# Nanobody mutations against a CobH/CbiC precorrin-8X methylmutase

How does a binder grip a surface that mixes acidic side chains with nonpolar patches and exposed backbone? Covering the nonpolar parts is favorable, but polar groups that lose their water need new partners. Here a nanobody meets such a site, formed by helices and loops of a bacterial cobalamin biosynthesis protein with a precorrin-8X methylmutase CobH/CbiC domain. All structures and effects described are model predictions, untested by experiment.

Target: MTGNGLSKLPVTGSAIEELSHRIIDRRLDSEKLPPEKHAVYRRIIHSTADFSFIDSLRIHDNAIEAGIKALRQGAPIICDVYMVAAGITRTAKEKICCINDPQVINRAKEEGCTRAAAAVIHLADRIAGSIFVVGNAPTALWKLMEIIQNGCRAPALIVGLPVGFVGAHESKTALWKSGLCCITNESPRGGSPAAAAAVNALALLAKQNIQDVKNPVPGA

Starting nanobody: QVQLVESGGGSVQAGGSLRLSCAASGYTKNIIGMAWFRQAPGKGDERVAVIYKVGAYTNYADSVKGRFTISQDNAKNTVYLQMNSLKPEDTALYYCASISSSSPPLEFGNWGQGTQVTVSS

Here is the predicted structure of the unmutated complex.
Amino acid sequence: MTGNGLSKLPVTGSAIEELSHRIIDRRLDSEKLPPEKHAVYRRIIHSTADFSFIDSLRIHDNAIEAGIKALRQGAPIICDVYMVAAGITRTAKEKICCINDPQVINRAKEEGCTRAAAAVIHLADRIAGSIFVVGNAPTALWKLMEIIQNGCRAPALIVGLPVGFVGAHESKTALWKSGLCCITNESPRGGSPAAAAAVNALALLAKQNIQDVKNPVPGA
Amino acid sequence: QVQLVESGGGSVQAGGSLRLSCAASGYTKNIIGMAWFRQAPGKGDERVAVIYKVGAYTNYADSVKGRFTISQDNAKNTVYLQMNSLKPEDTALYYCASISSSSPPLEFGNWGQGTQVTVSS
């Protein structure tokens, strides 16, 4: 009865979150991650309850800095599905998801492609400098990389965490090998909670840096 | 509709080389990747190699790594399989398949007829 730790469960939501973070931090300590990467890993693992992300996550060297800068500058956050947009709760910045727009549905029929791929085409003029978030549809990630290869200017950051065994894992490996500024994972696993958590981690980091007090320049 | 036509099969002695081609025609603009499969006599299908248009992602079966190379010519909608250091166990019907972004889930939705490769010892 006492061996499973039930007698030590916290009684409040914030106390439960603190315990979850301590458990996760214990597992992450051996990875020796820089503090900002640690924060991203922790939030993704917390949202998914999935420690396999420790081994599968791939964060481009500039990804966290680019994401924080984009958020501070008011860059749009483009999401492949509404569940990702709904999960991004740590920023009031604009979240764009057009998967059900009539224009996107019509374009999908005209192009003979999924609505997720058609949404990428529809939003092409909003992609430069954005945070582009893919939490479900590998066809969105494939189309995004295709239009960038063909001359569309890249997002400031790609959060590429679609899920699936066919095409999704491959799209994330292709994203990682492309050198594009990204957060992704080399695994069939992913999903909207992971993608939203990545953005939420960046949003929290962006608020911390805003609160820094800088020494004023001495009087001129 | 997408049609896939293989060519380049034939007979070769062990240690030899062959180059297979798979030409796609019809409604090809939504093809995101293509793969080679093979079926040896009395055996099930094996995915030999896959290539995706974007990023040149490739993956190979362990049995052919280092000997076979998949490549693509997107202007011709054609995928190639360069097969070097062929062994008798490579004898099979080789056929290609395509992955399209036409509907979820992603799957190999179009299949070619195949081309025979025979490797004699």
């Amino acid at each position: 009865m006492t061996g499973n730790g039930l007698s030590k469960l916290p009684v409040t939501g914030s106390a439960i979150e603190e315990l979850s973070h301590r458990i996760i931090d214990r597992r992450l300590d051996s990875e020796k991650l820089p503090p900002e990467k640690h924060a991203v890993y922790r939030r993704i693992i917390h949202s998914t309850a999935d420690f396999s992300f420790i081994d599968s996550l791939r964060i481009h060297d500039n990804a966290i800095e680019a994401g924080i800068k984009a958020l501070r500058q008011g860059a749009p956050i483009i999401c492949d599905v509404y569940m990702v947009a709904a999960g991004i709760t740590r920023t009031a910045k604009e979240k764009i998801c057009c998967i059900n727009d009539p224009q996107v549905i019509n374009r999908a029929k005209e192009e003979g492609c999924t609505r997720a791929a058609a949404a990428v085409i529809h939003l092409a003029d909003r992609i430069a400098g954005s945070i582009f978030v893919v939490g479900n549809a590998p066809t969105a990630l494939w189309k995004l990389m295709e239009i960038i290869q063909n001359g569309c200017r890249a997002p400031a950051l790609i959060v590429g965490l679609p899920v699936g065994f066919v095409g999704a894992h491959e799209s994330k490996t292709a994203l990682w090998k492309s050198g594009l500024c990204c957060i992704t994972n080399e695994s069939p696993r992913g999903g909207s909670p992971a993608a939203a958590a990545a953005v939420n981690a960046l949003a929290l980091l962006a608020k911390q840096n805003i609160q820094d007090v800088k020494n004023p320049v001495p009087g001129a | 509709q997408v049609q896939l036509v293989e060519s380049g099969g034939g007979s070769v002695q062990a240690g030899g080389s062959l180059r297979l081609s798979c030409a796609a025609s019809g409604y090809t603009k939504n093809i995101i990747g293509m793969a080679w499969f093979r079926q040896a006599p009395g055996k099930g299908d094996e995915r030999v190699a896959v290539i995706y248009k974007v990023g040149a992602y490739t993956n190979y079966a362990d049995s052919v790594k280092g000997r076979f190379t998949i490549s693509q010519d997107n202007a011709k909608n054609t995928v190639y399989l360069q097969m070097n250091s062929l062994k008798p166990e490579d004898t099979a019907l080789y056929y290609c398949a395509s992955i399209s972004s036409s509907s979820p889930p992603l799957e190999f939705g179009n299949w070619g007829q195949g081309t025979q490769v025979t490797v004699s010892s």

Numbering is sequential along each chain, with no antibody scheme. The residues named up to 108 are the nanobody's, and those from 110 on are the target's. Each mutant is made from, and compared with, the best design so far.

## Ile32Phe

Ile32 in CDR1 packs against the target's Trp142. Phenylalanine here is predicted to impair binding severely, and no reliable pose emerges. The ring may be too bulky for the space beside the tryptophan.

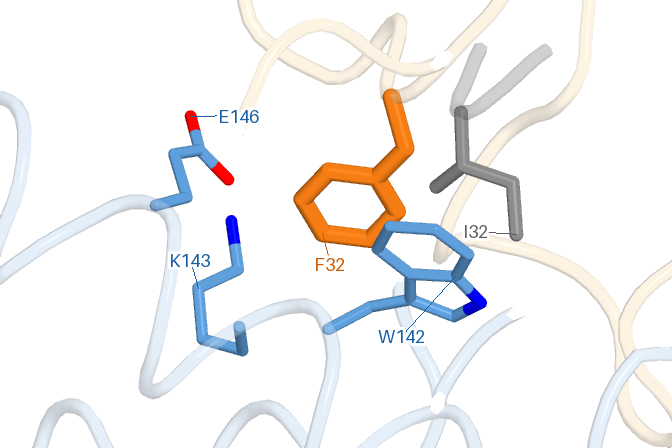
Ile32Phe near Trp142, Lys143 and Glu146, with the old side chain gray, the new one orange and target residues blue. Dashes in these pictures mark polar contacts in a single prediction; a bond that most other predictions lack is treated as absent in the text.

## Lys29Arg and Ser101Gly

Lys29 in CDR1 forms a salt bridge with the target's Glu111. Ser101 in CDR3 touches Thr139 and makes a backbone hydrogen bond with Thr114. With both mutations, the modelled interaction gets much weaker and the pose becomes uncertain. Glycine may loosen the loop, or arginine may fit poorly; the effects cannot be separated.

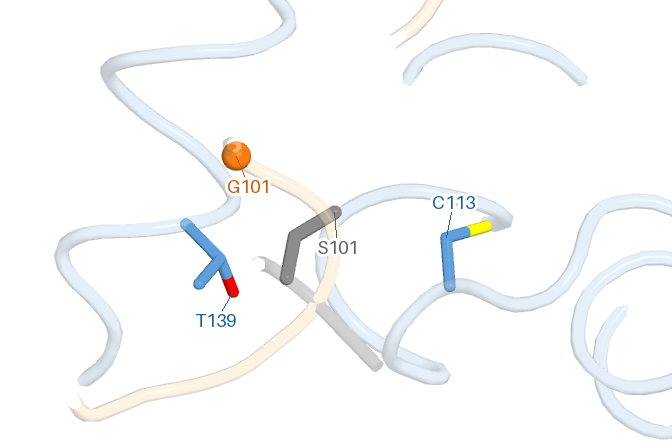
Ser101Gly beside the target's Cys113 and Thr139.

## Ser101Ile

The same serine, which lies against Thr139, becomes isoleucine. This is predicted to improve binding, and the mutation is kept. Ile101 preserves the backbone bond and packs on Cys113 as well as Thr139, probably filling space that serine leaves empty. Pro105 now meets Thr114 and Thr139, while Lys29 stops packing on Glu111 and Tyr52 on Gly167.

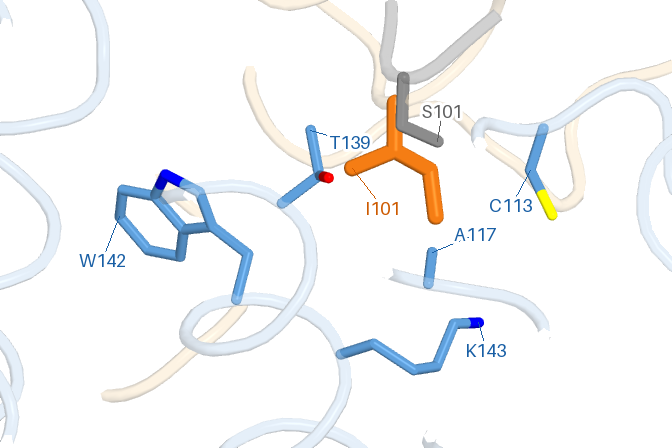
Ser101Ile among the target's Cys113, Ala117, Thr139, Trp142 and Lys143.

## Tyr52His

Tyr52 in CDR2 rests on the target's Trp142 and Glu170. Histidine makes the modelled interaction far weaker, with no dependable pose. Its smaller, more polar ring probably cannot span both residues.

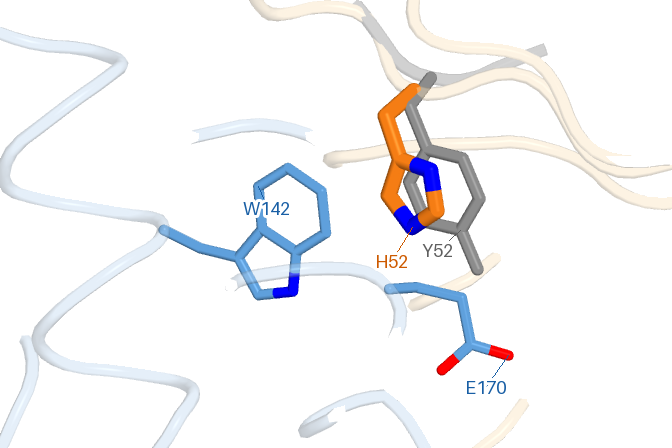
Tyr52His with the target's Trp142 and Glu170.

## Leu106Asp

Leu106 in CDR3 covers the target's Pro138, Thr139 and Gly167. Aspartate is predicted to impair binding greatly, leaving the complex poorly defined. Burying a charge on this largely nonpolar patch is likely to be costly.

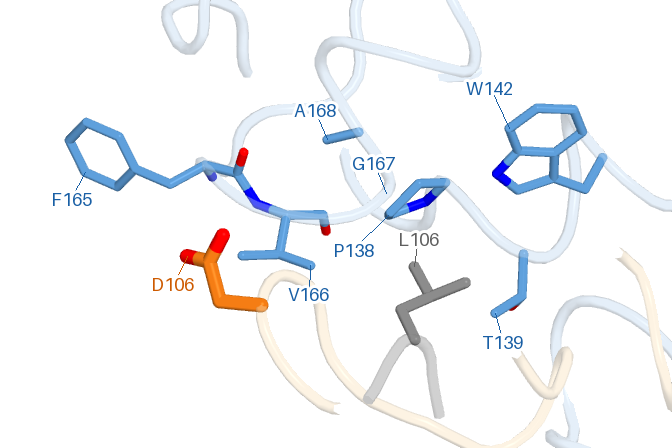
Leu106Asp, overlaid on the earlier design's pose, near the target's Pro138, Thr139, Val166 and Gly167.

## Ile101Glu and Leu106Asp

Acids replace both Ile101, which packs on Cys113 and Thr139, and Leu106, which covers the patch around Pro138. The modelled interaction gets much weaker, without a credible pose. Leu106Asp does this alone, so little can be concluded about Glu101.

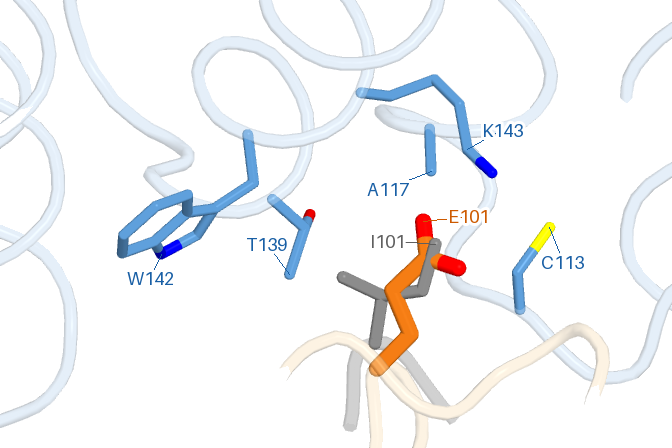
Ile101Glu near the target's Cys113, Thr139, Trp142 and Lys143.

## Tyr52Ile

Isoleucine takes the place of the tyrosine lying across Trp142 and Glu170. Predicted binding falls sharply, and the nanobody has no reliable placement. Together with the histidine result, this suggests a need for tyrosine's reach and broad face.

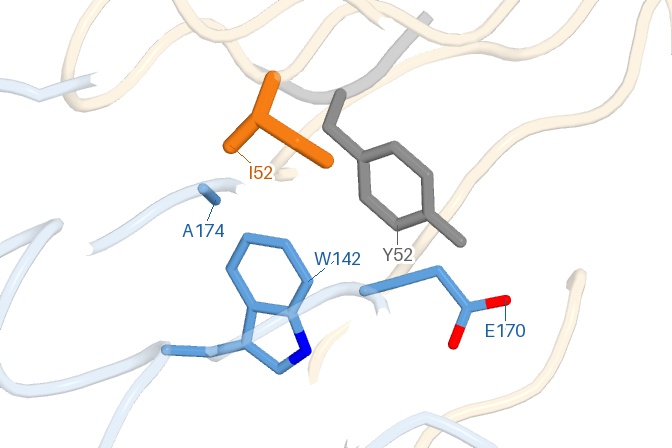
Tyr52Ile beside the target's Trp142, Glu170 and Ala174.

## Asn30Glu

Asn30 in CDR1 hydrogen-bonds to the target's backbone at Glu111 and Gly112. Glutamate is predicted to impair binding heavily, and the pose is left in doubt. A carboxylate cannot donate hydrogen bonds as the amide does, and nearby Glu111 may repel it.

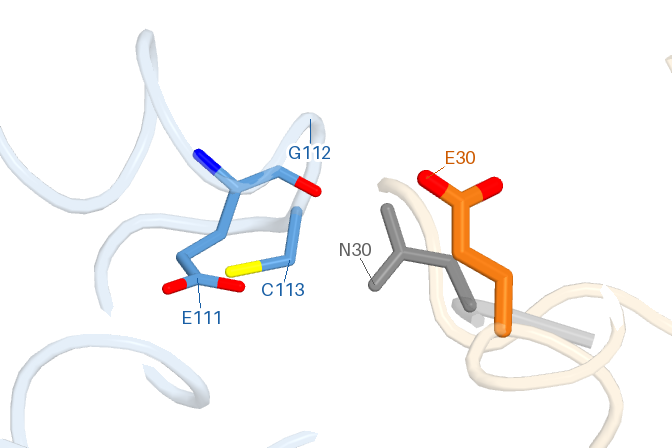
Asn30Glu next to the target's Glu111, Gly112 and Cys113.

## Gly55Glu

Gly55 in CDR2 bonds through its backbone to the target's Gln149. With glutamate, the modelled interaction becomes far weaker and yields no trustworthy pose. There may be no room for a side chain, or the loop may need glycine's flexibility.

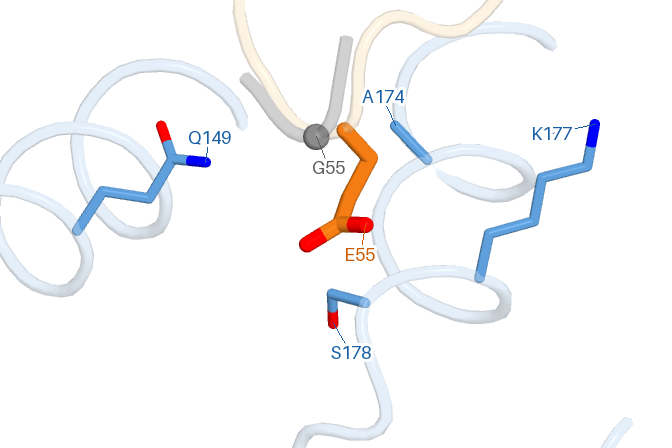
Gly55Glu near the target's Gln149, Ala174, Lys177 and Ser178.

## Ile101Tyr and Ser103Val

Ile101 packs on Cys113 and Thr139, while Ser103, also in CDR3, only grazes the target loop from Gly112 to Thr114. The modelled interaction gets stronger, and both mutations are carried forward.

Tyr101 keeps isoleucine's contacts and extends to Ala117, Trp142, Lys143 and Glu146. It also hydrogen-bonds to Glu146 and to the backbone of Trp142 and Lys143. Val103 packs on Thr114. A ring with a polar tip plausibly suits this mixed pocket, although this mutant cannot divide the credit between the two changes.

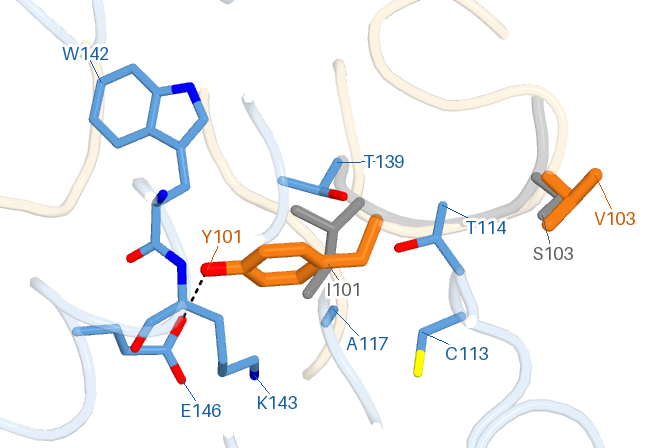
Ile101Tyr and Ser103Val with the target's Cys113, Thr114, Thr139, Trp142, Lys143 and Glu146.

## Lys53Arg and Tyr101Ile

Lys53 in CDR2 just brushes the target's Gln149, and Tyr101 stretches from Cys113 to Glu146. The pair of mutations is predicted to impair binding greatly. Arg53 finds no steady partner, and Gly55 loses its bond to Gln149. Ile101 holds only Cys113, Thr139 and the backbone bond to Thr114. Losing tyrosine's reach is a likely cause, though arginine may contribute.

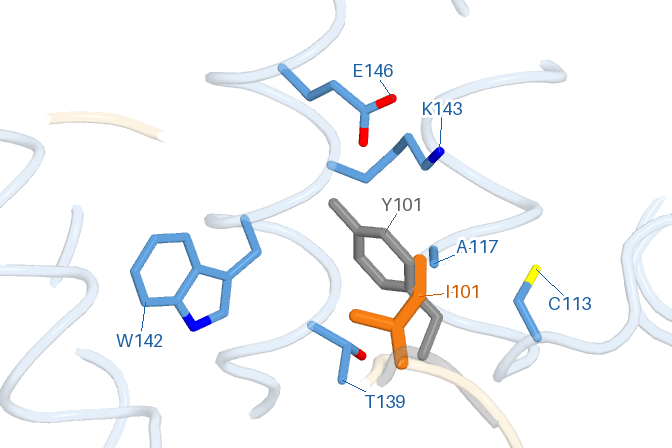
Tyr101Ile among the target's Cys113, Thr139, Trp142, Lys143 and Glu146.

## Tyr101His

Tyr101, which both packs and hydrogen-bonds in its pocket, becomes histidine. The modelled interaction gets much weaker. His101 still bonds to Thr114 and Glu146 and touches Ala117, Trp142 and Lys143. It loses the packing on Cys113, Thr139 and Glu146, and the bonds to the helix backbone. A ring and a bond to Glu146 are apparently not enough.

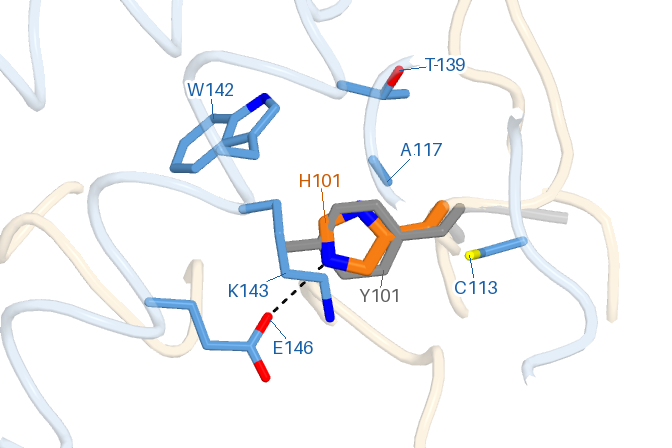
Tyr101His near the target's Ala117, Trp142, Lys143 and Glu146.

## Pro105Asn

Pro105 in CDR3 sits against the target's Thr114 and Thr139. Asparagine is predicted to improve binding, and this mutant becomes the best design so far. Asn105 itself only skims Phe165 and Ala168, so its own contacts do not explain the gain.

Elsewhere, Tyr52 regains Gly167 and hydrogen-bonds to Glu170, and Pro104 replaces Val103 against Thr114. Ser102 loses its bond to Gly112. Removing proline's constraint may let the loop, and the nanobody with it, settle differently.

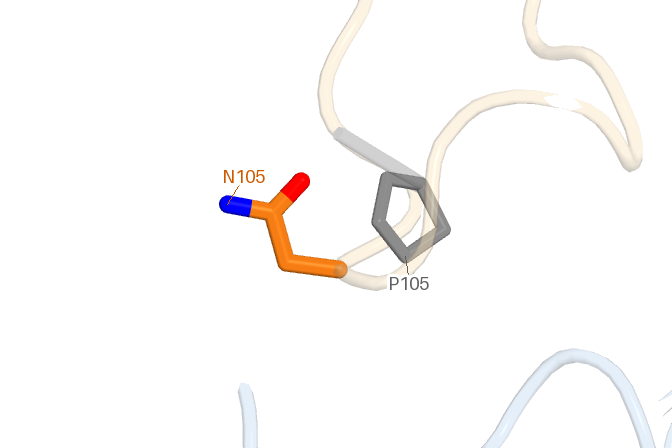
Pro105Asn, with the old nanobody overlaid on the new pose and no target residue close enough to draw.

## Tyr101Leu

Leucine replaces the tyrosine that links Cys113 to the helix bearing Trp142 and Glu146. The modelled interaction gets weaker. Leu101 keeps the backbone bond to Thr114 but packs only on Thr139 and Lys143, while Tyr52 loses its packing on Gly167 and Leu106 its backbone bond to it. Nonpolar bulk seems to replace only part of what tyrosine supplies.

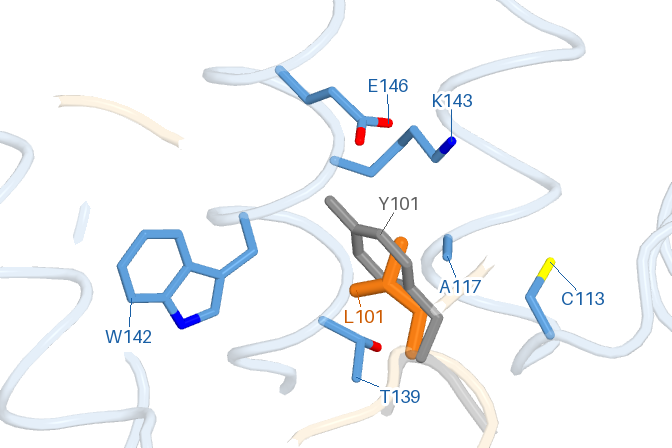
Tyr101Leu among the target's Cys113, Thr139, Trp142, Lys143 and Glu146.

## Tyr101Ser

Position 101 returns from the pocket-spanning tyrosine to its original serine. This is predicted to impair binding severely. Only the backbone bond to Thr114 remains there. Tyr52 and Leu106 lose the same Gly167 contacts, and Leu106 also leaves Trp142, suggesting that a filled pocket steadies the wider interface.

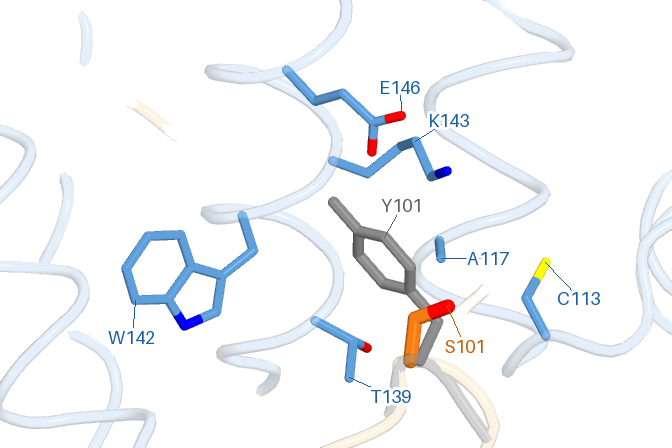
Tyr101Ser with the target's Cys113, Ala117, Thr139, Trp142 and Glu146.

## Phe108Tyr

Phe108 in CDR3 leans on the target's Val166. With tyrosine, predicted binding is about the same, and the mutation is not kept. The ring still packs on Val166, although Tyr101 loses touch with Cys113. The added hydroxyl appears to find no partner.

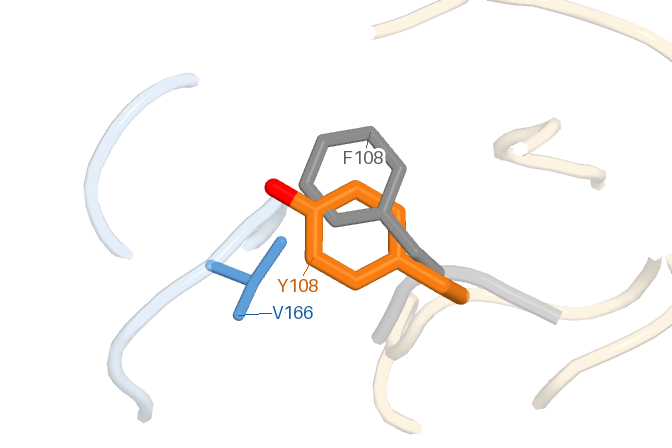
Phe108Tyr beside the target's Val166.

## Tyr27Val and Asn59Asp

Tyr27 in CDR1 hydrogen-bonds to the target's backbone at Glu111, and Asn59 in CDR2 has only slight contact with Glu170. The modelled interaction is essentially unchanged, and neither mutation is retained. Val27 has no stable contact, Asp59 puts a negative charge near Glu170, and Lys29 packs on Glu111 again. Both positions may be peripheral, or the effects may offset each other.

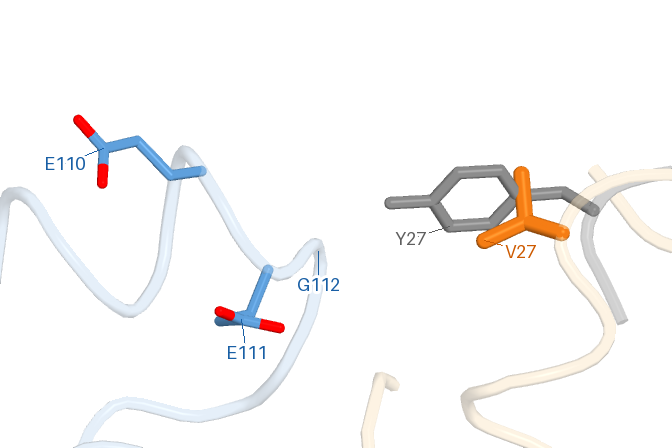
Tyr27Val near the target's Glu110, Glu111 and Gly112.

## The resulting design

The best design overall carries Ser101Tyr, Ser103Val and Pro105Asn. It is predicted to bind far better than the starting nanobody, with a confidently modelled interface.

Final nanobody: QVQLVESGGGSVQAGGSLRLSCAASGYTKNIIGMAWFRQAPGKGDERVAVIYKVGAYTNYADSVKGRFTISQDNAKNTVYLQMNSLKPEDTALYYCASISYSVPNLEFGNWGQGTQVTVSS

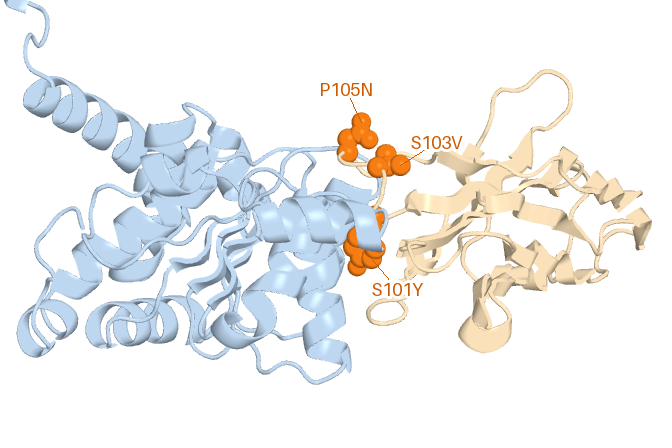
The final complex, with the target pale blue, the nanobody pale orange and side chains that differ from the start as orange spheres.

## What this target wants

The predictions favor a binder that surrounds the target's Trp142, here with Ile32, Tyr52, Val54, Tyr101 and Leu106. Position 101 does best with tyrosine, which packs across the pocket and hydrogen-bonds to Glu146 and the helix backbone. Position 52 also favors tyrosine, spanning Trp142 and Glu170. Position 106 suits a nonpolar side chain such as leucine, and position 32 prefers isoleucine to a bulkier ring.

Around this core, the models favor keeping Asn30 and Gly55 for their hydrogen bonds, and asparagine over proline at 105. Tyr57 and the framework's Arg47, which forms a salt bridge with Glu170, add contacts but are never varied. Position 108 accepts either phenylalanine or tyrosine. The changes to avoid are acids at 30, 55 or 106, phenylalanine at 32, and smaller side chains in place of Tyr52 or Tyr101.